Scientist: What stands out on this target, a zinc-ribbon domain protein, is an exposed isoleucine on a strand, a greasy spot amid charged neighbours. The binder is an antibody Fv, with each chain numbered sequentially from its first residue.
Target sequence: MFCFKCGAQLPDESMFCPKCGTKVQGDPVPASQTYTLTLDRASQVYVANPPIKVVIDGSIRLSVDNGKTEQVELAPGSHKIELAASFRSAKVDVDLQRDTLIRIGFSRLTGKLTTEVV
Starting heavy and light chains: VH: EVQLQQSGAELVRPGALVKLSCKASGFSISGRYMHWVKQRPEQGLEWIGWILSGMGARIYDPRFRGKASITADTSSNTAYLQLSSLTSEDAAVYYCATSEPDLPWNLEYWGQGTTLTVSA VL: DIQMTQSPSSLFASLGGKVTITCKASQDIENEVAWFQHKPGKGPRLLIHYASTLQPGIPSRFSGSGSGRDYSFSISNLEPEDIATYYCLQYVGLPTFGGGTKLEIK

Predicted starting complex, target first:
Amino acid sequence: MFCFKCGAQLPDESMFCPKCGTKVQGDPVPASQTYTLTLDRASQVYVANPPIKVVIDGSIRLSVDNGKTEQVELAPGSHKIELAASFRSAKVDVDLQRDTLIRIGFSRLTGKLTTEVV
Amino acid sequence: EVQLQQSGAELVRPGALVKLSCKASGFSISGRYMHWVKQRPEQGLEWIGWILSGMGARIYDPRFRGKASITADTSSNTAYLQLSSLTSEDAAVYYCATSEPDLPWNLEYWGQGTTLTVSA
Amino acid sequence: DIQMTQSPSSLFASLGGKVTITCKASQDIENEVAWFQHKPGKGPRLLIHYASTLQPGIPSRFSGSGSGRDYSFSISNLEPEDIATYYCLQYVGLPTFGGGTKLEIK
């Protein structure tokens, strides 16, 4: 494919032009509009509690420690959220249309990563 | 080739607002993380936050929420750090830095720093 | 916040010698630690990431090691240009720097 702004040739799955930075696939993201995604992890004191590593849309990376809350500002619309800790993983799809909270943690019954969009 | 050029030293009054700039050359800021870092001589380095403007995303360290606002202007290839309600605790050298999407915490290239002085 | 306790806060060394700086994390950081060199009037310089991986162009006399909570950074065959302040940075969570180590040559 080609960047419609600067004409550079790109791989067909490119989201952004590496030369000029223009978004070449998907809807334009408004520069000033965001909502806050809050990742809220309640403290669990009698279980191994590694940081939960989070990847949003394949590129945005953060982690949430035991008993901590982390916040990220994101553009409105669909976001794919991947969570991992040791051998455990989870995926959440969120349509971000307002400030949104997700509760994350580990099931004390199964040890699996849990997510709950509030 | 990759360079980050920061705006010059600032002298401001308490309670004022300041906007520091970081102009990139050799790459587009839309495709990279742009970070801001604060340095006070006896406090060392404190990471403030980043913007990934091509994805419309920002993160701040909680200590800087309400104090710092990170923005970007892709047409001028410039990132900005705005600091509000300035106090003597905000007097510091501020650095911008950049990293690639695959390695967001590899702060490979840094600006030269901007000294902010807050005078009574 | 994950705290990084960097030691020592300052040290003196001789040209051609070796120095070692340590950082201890408040929890396991899974080798997600970087080391920076900072000279007055310039931005920091990334030397090492992922505990032990040298950045391109960094001389092999710089090295890093460690695991879990305990990490070390060493400079061998000290040269005058190594006079600087050195910082560790953890990035398993939101990043936090160690307090820094000022290296001086006697």
């Amino acid at each position: 494919m080609f960047c419609f702004k600067c004409g550079a040739q790109l791989p067909d799955e490119s989201m952004f032009c590496p030369k000029c930075g223009t978004k070449v696939q998907g809807d334009p993201v408004p520069a000033s509009q965001t909502y806050t995604l809050t990742l809220d992890r309640a403290s669990q004191v009698y279980v191994a509690n590694p940081p939960i590593k989070v990847v949003i849309d394949g590129s945005i990376r953060l982690s949430v420690d035991n008993g901590k809350t982390e916040q990220v500002e994101l553009a409105p619309g669909s976001h794919k959220i991947e969570l991992a800790a040791s051998f455990r993983s989870a995926k959440v799809d969120v349509d971000l249309q307002r400030d949104t909270l997700i509760r994350i943690g580990f099931s004390r019954l199964t040890g699996k990563l849990t997510t709950e969009v509030v | 080739e990759v360079q980050l050029q920061q705006s010059g030293a600032e002298l401001v009054r308490p309670g004022a607002l300041v906007k520091l700039s970081c102009k990139a050359s050799g790459f587009s800021i839309s495709g990279r993380y742009m970070h801001w870092v604060k340095q006070r001589p006896e406090q060392g380095l404190e990471w403030i936050g980043w913007i990934l403007s091509g994805m419309g995303a920002r993160i701040y360290d909680p200590r800087f929420r309400g104090k710092a606002s990170i923005t970007a202007d892709t047409s001028s290839n410039t990132a900005y750090l705005q600091l509000s309600s300035l106090t003597s605790e905000d007097a510091a050298v501020y650095y911008c830095a950049t990293s690639e999407p695959d390695l967001p915490w590899n702060l490979e290239y840094w600006g030269q720093g901007t000294t902010l002085t807050v005078s009574a | 916040d994950i705290q990084m306790t960097q030691s020592p806060s300052s040290l003196f060394a001789s040209l051609g010698g070796k120095v070692t700086i340590t950082c201890k994390a408040s929890q396991d950081i899974e080798n997600e630690v970087a080391w920076f060199q900072h000279k007055p009037g310039k931005g920091p310089r990334l030397l090492i990431h992922y505990a032990s991986t040298l950045q391109p162009g960094i001389p092999s006399r710089f090295s890093g090691s460690g695991s879990g909570r305990d990490y070390s950074f060493s400079i061998s065959n000290l040269e005058p240009e190594d006079i600087a302040t050195y910082y560790c940075l953890q990035y398993v969570g939101l990043p936090t720097f160690g307090g820094g180590t000022k290296l001086e040559i006697k």
How does the starting antibody meet that isoleucine?

Colleague: The isoleucine is target Ile60, and heavy Trp50, Met55 and Ala57 pack against it. Nearby, heavy Arg58 forms a salt bridge with target Glu73 and pairs with it backbone to backbone, while heavy Pro104 packs on target Arg61. On the light chain, Glu32 forms a salt bridge with target Lys53, and Val92 and Gly93 use their backbones to hydrogen-bond target Ser63. Structures and verdicts on binding alike are computed from models; none of it is measured.

Scientist: Take the light chain first. What does light Glu30 to Gln do? Glu30 sits in CDR-L1 and only grazes target Pro51.

Colleague: Predicted binding is unchanged, so the parent stays as it is. Gln30 makes the same glancing contact with Pro51. The substitution removes a negative charge, but in this pose that charge has no partner to lose.

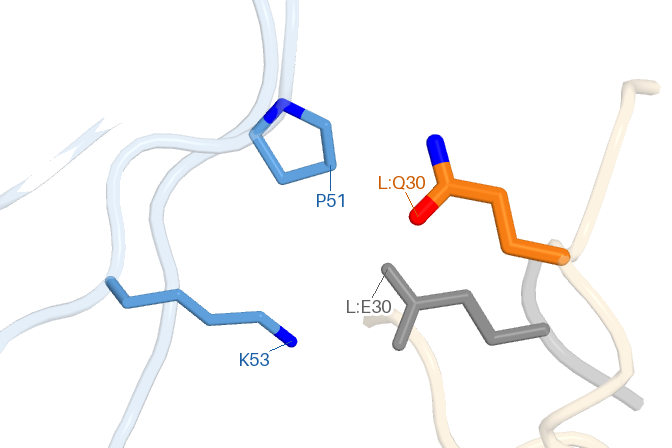
Light Glu30 to Gln, with the old side chain in gray, the new one in orange and target Pro51 and Lys53 in blue. Dashes in these pictures mark polar contacts in a single prediction; the text counts only contacts that most of the models share.

Scientist: The next design pairs heavy Arg58 to Ala with light Val92 to Ile. Arg58, in CDR-H2, holds Glu73 by charge, packing and backbone. Val92, in CDR-L3, packs on target Pro51 and bonds Ser63 through its backbone.

Colleague: Predicted binding is greatly reduced, and the parent is kept. The model finds no placement it can trust, so there are no new contacts to read. Alanine cannot replace arginine's charge opposite Glu73, which probably hurts, though the pair doesn't show how much Ile92 contributes.

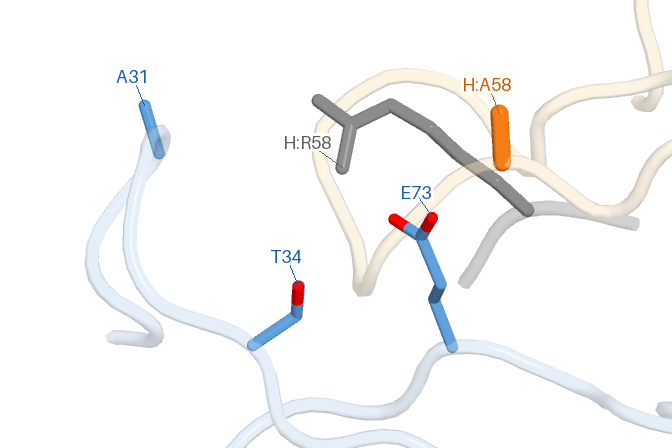
Heavy Arg58 to Ala, laid onto the parent's pose, with target Ala31, Thr34 and Glu73.

Scientist: What about the residues over Ile60? This design has heavy Met55 to Tyr and heavy Ala57 to His, both in CDR-H2 and both packed on that isoleucine in the parent.

Colleague: Predicted binding is again greatly reduced, and neither substitution is carried forward. The binding pose becomes too uncertain to interpret. Both new side chains are bulkier than alanine and more polar than methionine, so a likely reason is a poorer fit to a greasy surface. Which one matters more stays open.

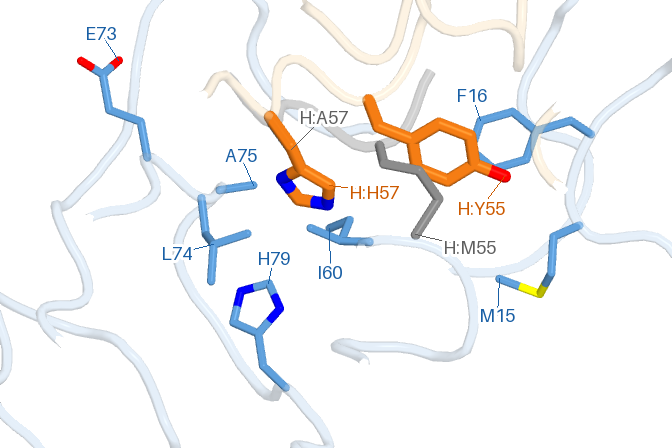
Heavy Ala57 to His and heavy Met55 to Tyr, laid onto the parent's pose, with target Met15, Phe16, Ile60, Glu73, Leu74, Ala75 and His79.

Scientist: Back in CDR-L1, light Gln27 to Tyr comes with light Glu32 to Trp. Gln27 lightly touches target Pro51 and Asp65; Glu32 has the salt bridge with Lys53.

Colleague: The model loses its grip on the complex here too: predicted binding is greatly reduced, and the parent remains. Tryptophan has no negative charge to offer Lys53, which is a plausible cause, but Tyr27 changes at the same time and can't be excluded.

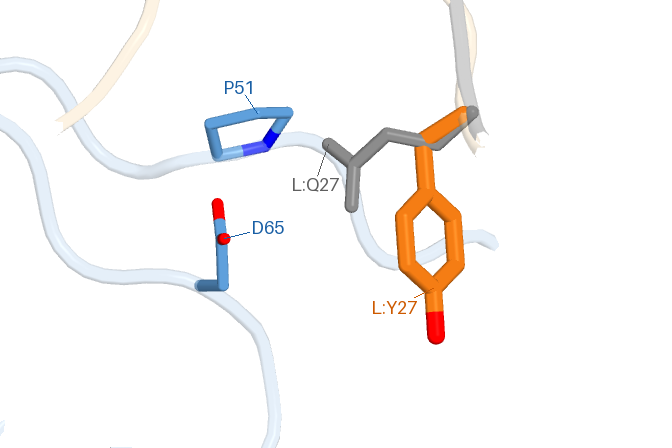
Light Gln27 to Tyr, laid onto the parent's pose, with target Pro51 and Asp65.

Scientist: Now a single substitution in CDR-H3, heavy Pro104 to Gln. The proline packs on target Arg61 and does nothing else there.

Colleague: Predicted binding is greatly improved, and this design becomes the parent, with Gln104 carried forward. Gln104 still packs on Arg61, and its side chain now also hydrogen-bonds that residue's backbone. Proline's side chain can't form such a bond, so the added polar contact probably helps. Elsewhere, heavy Ser30 gains a hydrogen bond to the backbone of target Gly21, while heavy Ala57 loses its packing on Ile60 and light Val92 its contacts with Pro51 and Ser63.

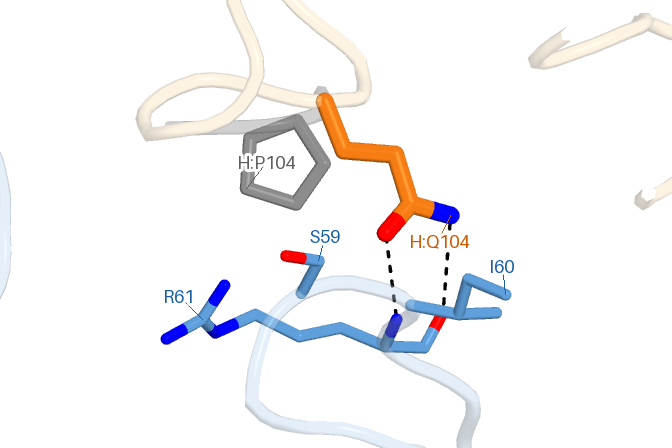
Heavy Pro104 to Gln, with target Ser59, Ile60 and Arg61.

Scientist: Does a longer, charged side chain do the same job? Heavy Gln104 to Arg tests the position again, starting from that hydrogen bond and packing at Arg61.

Colleague: Predicted binding is greatly reduced, so Gln104 stays. The pose shifts, and Arg104 has no lasting contact with the target. Heavy Ala57 regains its packing on Ile60, but Ser30 loses its bond to Gly21 and Met55 its packing on target Phe16. Placing a positive charge near Arg61 probably causes repulsion.

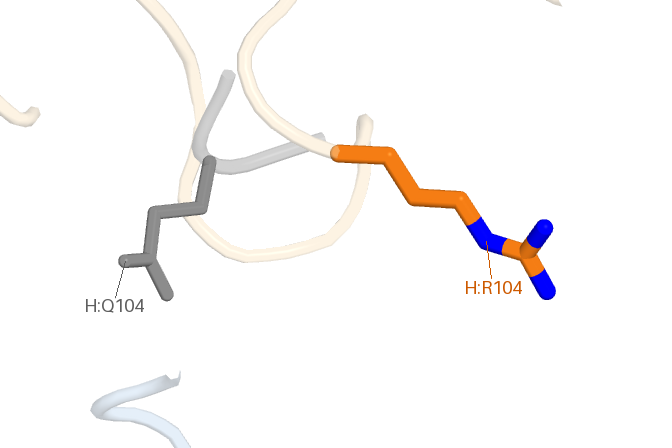
Heavy Gln104 to Arg, with the parent's binder laid onto the new pose and no target residue near enough to draw.

Scientist: The next design returns to CDR-H2 with heavy Gly56 to Arg and heavy Ile59 to Val. Gly56 pairs backbone to backbone with target Ala75, and Ile59 packs on target Leu62 and Val72.

Colleague: Predicted binding is improved, and both substitutions enter the parent. Arg56 packs on target Ala31 and Ala75, whereas Val59 keeps Val72 but gives up Leu62. Ser30's bond to Gly21 also goes. Arginine's long side chain offers surface that glycine lacks, a likely benefit, but the two changes arrive together and can't be ranked.

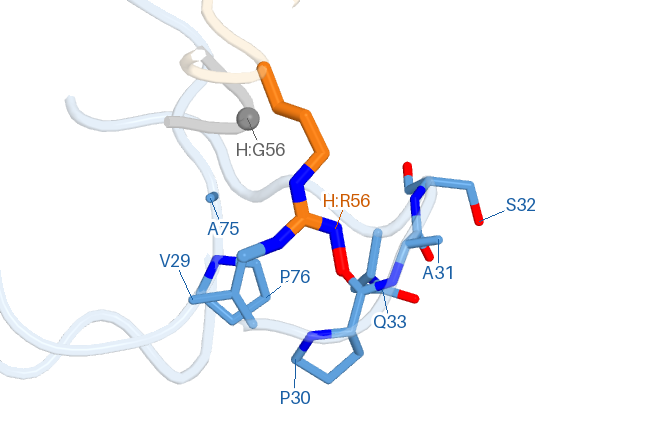
Heavy Gly56 to Arg, with target Val29, Pro30, Ala31, Ser32, Gln33, Ala75 and Pro76.

Scientist: And heavy Gly31 to Asn in CDR-H1? The glycine has no steady contact with the target.

Colleague: Predicted binding is unchanged, and the parent keeps Gly31. Asn31 finds no steady contact either, which fits a position where the target seems to be out of reach.

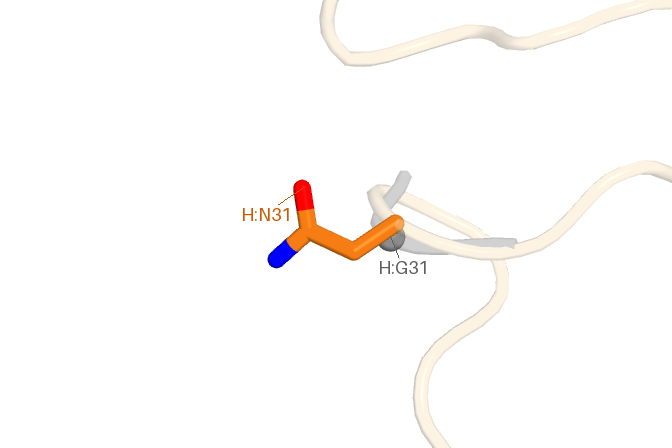
Heavy Gly31 to Asn, with the parent's binder laid onto the new pose and no target residue near enough to draw.

Scientist: Heavy Glu100 to Ile, in CDR-H3, also changes a residue without a steady target contact. Does it behave the same way?

Colleague: No, predicted binding is reduced, and Glu100 stays. Ile100 makes no steady contact either, so the contacts don't explain the loss.

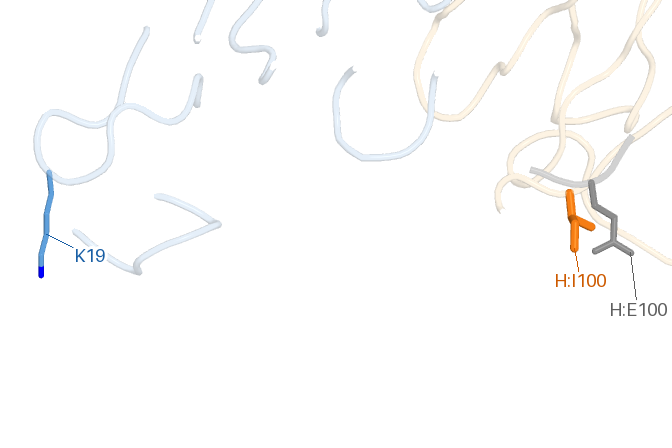
Heavy Glu100 to Ile, with target Lys19.

Scientist: Position 31 comes back in a pair: heavy Gly31 to Ala with light Val92 to Leu. Gly31 is still without a steady contact, and Val92 now only brushes Ser63.

Colleague: Predicted binding is improved, so Ala31 and Leu92 both join the parent. Ala31 still touches nothing steadily, while Leu92 forms a backbone hydrogen bond to Ser63. Light Gln27 loses a hydrogen bond to Asp65. The regained backbone bond may be what helps, but the pair doesn't prove it.

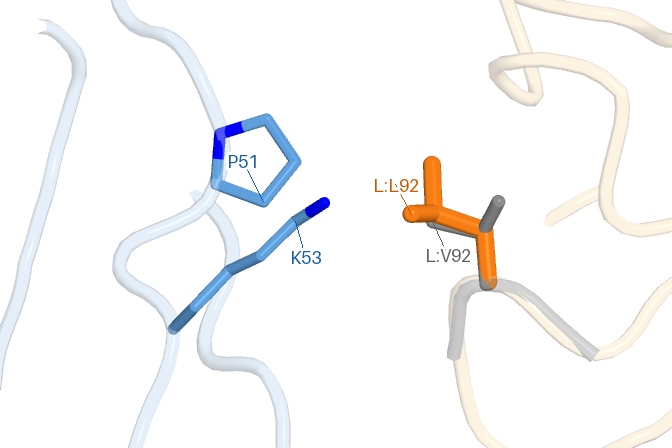
Light Val92 to Leu, with the parent's binder laid onto the new pose and target Pro51 and Lys53.

Scientist: In this parent, light Glu30 forms a salt bridge with Lys53. What happens with light Glu30 to Asp and light Gly93 to Ser, where Gly93 makes slight contact with Ser63?

Colleague: Predicted binding is reduced, and neither is kept. Asp30 hardly reaches Lys53, and Ser93 makes only light contact with Ser63 and Asp65. The pose also shifts, costing heavy Arg56 its packing on target Ser32 and its backbone pairing with Ala75. Aspartate has the right charge but a shorter side chain, which may explain the lost salt bridge; Ser93's share is unknown.

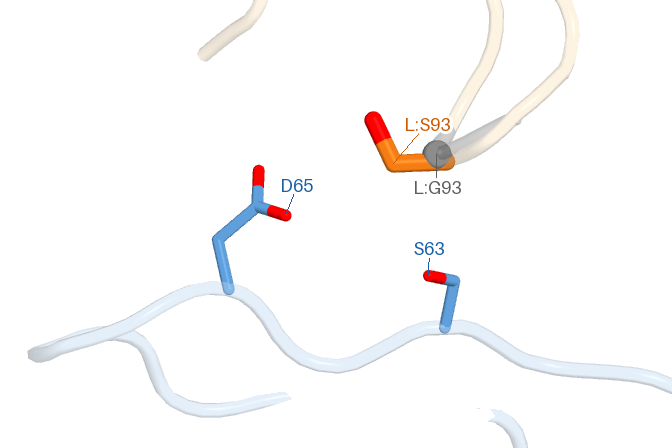
Light Gly93 to Ser, with the parent's binder laid onto the new pose and target Ser63 and Asp65.

Scientist: The same light Glu30 to Asp now comes with heavy Ala57 to Asp. Ala57 lies lightly against Ile60, Glu73 and Leu74, and Glu30 still holds Lys53.

Colleague: Predicted binding is greatly reduced, with no dependable pose, so the parent stands. Asp57 would bring a negative charge close to Glu73, and repulsion is a reasonable suspicion. Asp30 may add to the damage.

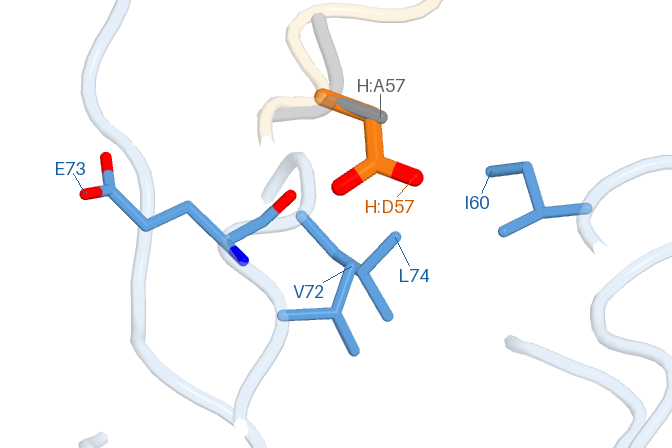
Heavy Ala57 to Asp, laid onto the parent's pose, with target Ile60, Val72, Glu73 and Leu74.

Scientist: If charge is the trouble at 57, a greasy residue is worth asking about. This design has heavy Ala57 to Leu with heavy Arg58 to Ser, replacing Ala57's light contacts and Arg58's salt bridge, packing and backbone pairing at Glu73.

Colleague: Predicted binding is greatly reduced once more, and the parent is unchanged. The modelled complex is too unsure to show new contacts. Serine can't supply arginine's charge, and leucine is larger than alanine; either could contribute.

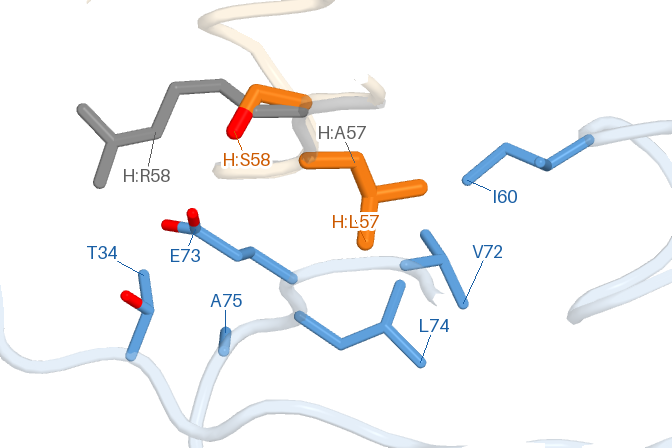
Heavy Arg58 to Ser and heavy Ala57 to Leu, laid onto the parent's pose, with target Thr34, Ile60, Val72, Glu73, Leu74 and Ala75.

Scientist: Heavy Arg58 to Ala returns, this time with heavy Leu52 to Ile. Leu52 just touches Ile60, and Arg58 has its full set of contacts with Glu73.

Colleague: Predicted binding is reduced, and neither substitution is carried forward. Ala58 keeps the backbone pairing and some packing on Glu73, but the salt bridge is gone. Ile52 loses its touch on Ile60, Arg56 its packing on Ser32, and light Leu92 its bond to Ser63. The missing charge is a likely part of the loss.

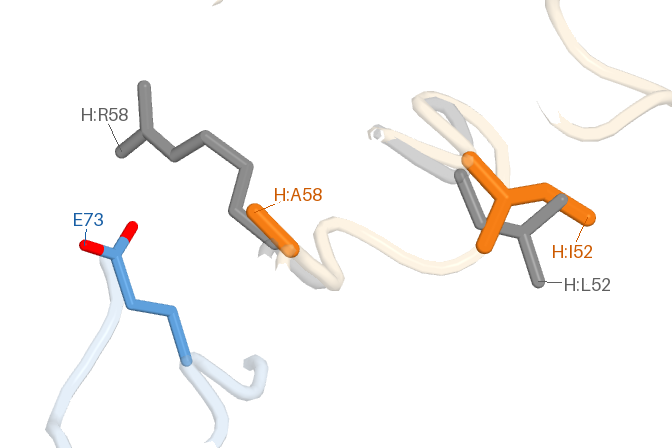
Heavy Arg58 to Ala and heavy Leu52 to Ile, with the parent's binder laid onto the new pose and target Glu73.

Scientist: Can a long but uncharged side chain stand in? Here heavy Arg58 to Met comes with light Leu92 to Gly, which starts from the backbone bond to Ser63.

Colleague: Predicted binding is reduced, and the parent stays. Met58 packs on target Thr34 and Glu73 and keeps the backbone pairing, while Gly92's backbone bonds Lys53 instead of Ser63. Heavy Tyr33 gains a hydrogen bond to the backbone of target Ser59, and Met55 packs on target Asp57, but light Glu30 loses its salt bridge. Length without charge seems not to be enough at 58, though Gly92 clouds the reading.

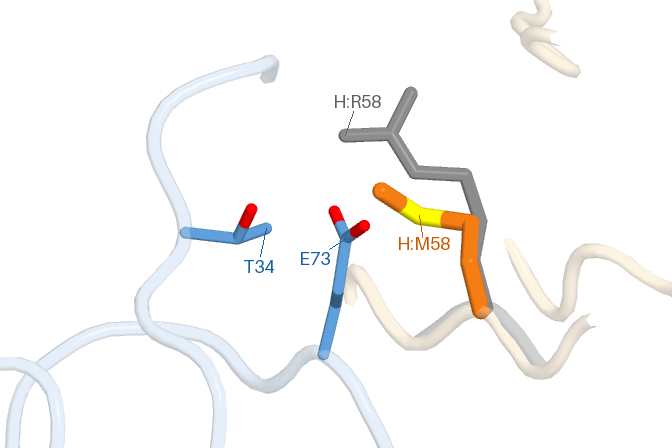
Heavy Arg58 to Met, with target Thr34 and Glu73.

Scientist: Then heavy Arg58 to Thr alone, giving up the same contacts with Glu73?

Colleague: Predicted binding is reduced, and Arg58 is retained. Thr58 still pairs with Glu73 through the backbone and packs on it, so the salt bridge is the contact lost at this position. Arg56 gains a side-chain hydrogen bond to the backbone of Ala31 but loses its packing on Ser32. With no second substitution, this is the clearest sign that the charge matters.

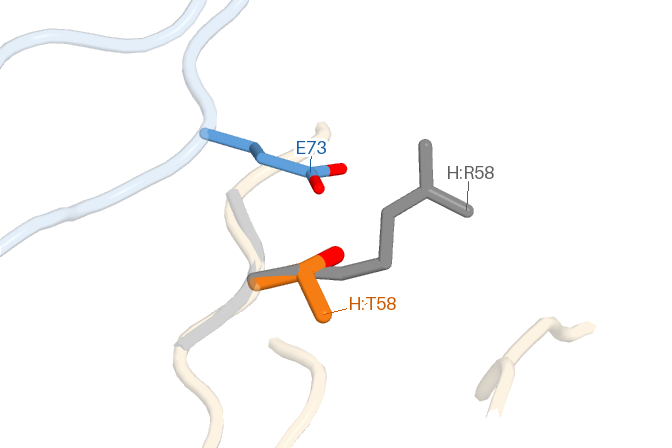
Heavy Arg58 to Thr, with the parent's binder laid onto the new pose and target Glu73.

Scientist: Which design is the overall best, then?

Colleague: The one with heavy Ala31, Arg56, Val59 and Gln104 and light Leu92. Its predicted binding is greatly improved over the starting antibody, and its modelled interface is confident.
Final heavy and light chains: VH: EVQLQQSGAELVRPGALVKLSCKASGFSISARYMHWVKQRPEQGLEWIGWILSGMRARVYDPRFRGKASITADTSSNTAYLQLSSLTSEDAAVYYCATSEPDLQWNLEYWGQGTTLTVSA VL: DIQMTQSPSSLFASLGGKVTITCKASQDIENEVAWFQHKPGKGPRLLIHYASTLQPGIPSRFSGSGSGRDYSFSISNLEPEDIATYYCLQYLGLPTFGGGTKLEIK

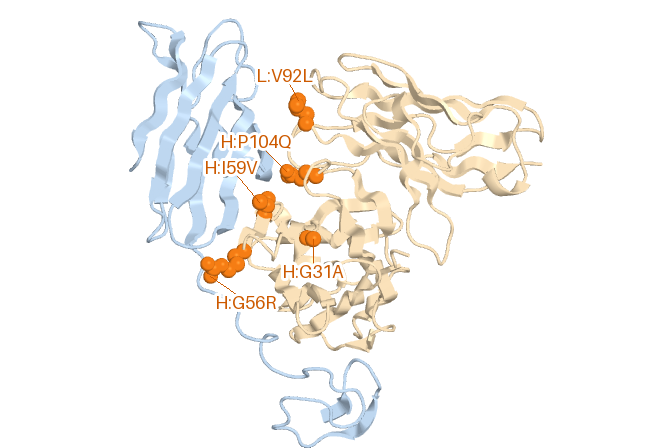
The whole final complex, with the target in pale blue, the binder in pale orange and the side chains that differ from the start as orange spheres.

Scientist: What does this target want from a binder?

Colleague: The predictions favor a positive charge at heavy 58, facing Glu73: Thr alone is worse, and Ala, Ser and Met all fare worse in pairs. At heavy 104 they favor a neutral, polar Gln that bonds the backbone of Arg61. Pro is much weaker there, and so is Arg, so avoid positive charge beside Arg61.

Over Ile60, they favor keeping Trp50 and Met55, with a small Ala at 57. His, Asp and Leu at 57 all accompany large losses, though always with a partner substitution. Arg56 and Val59 are favored as a pair, not separately proven.

On the light chain, Glu30 and Glu32 both face Lys53 in the final model, so acidic side chains suit that spot. The support is softer: Gln30 costs nothing in the starting pose, where Glu30 has no salt bridge, and Asp30 and Trp32 are tested only in pairs. Leu92 is favored along with heavy Ala31, its backbone bonding Ser63.

Heavy 31 itself looks tolerant, since Asn changes nothing. Heavy Glu100 is best left alone, even though its contacts don't say why.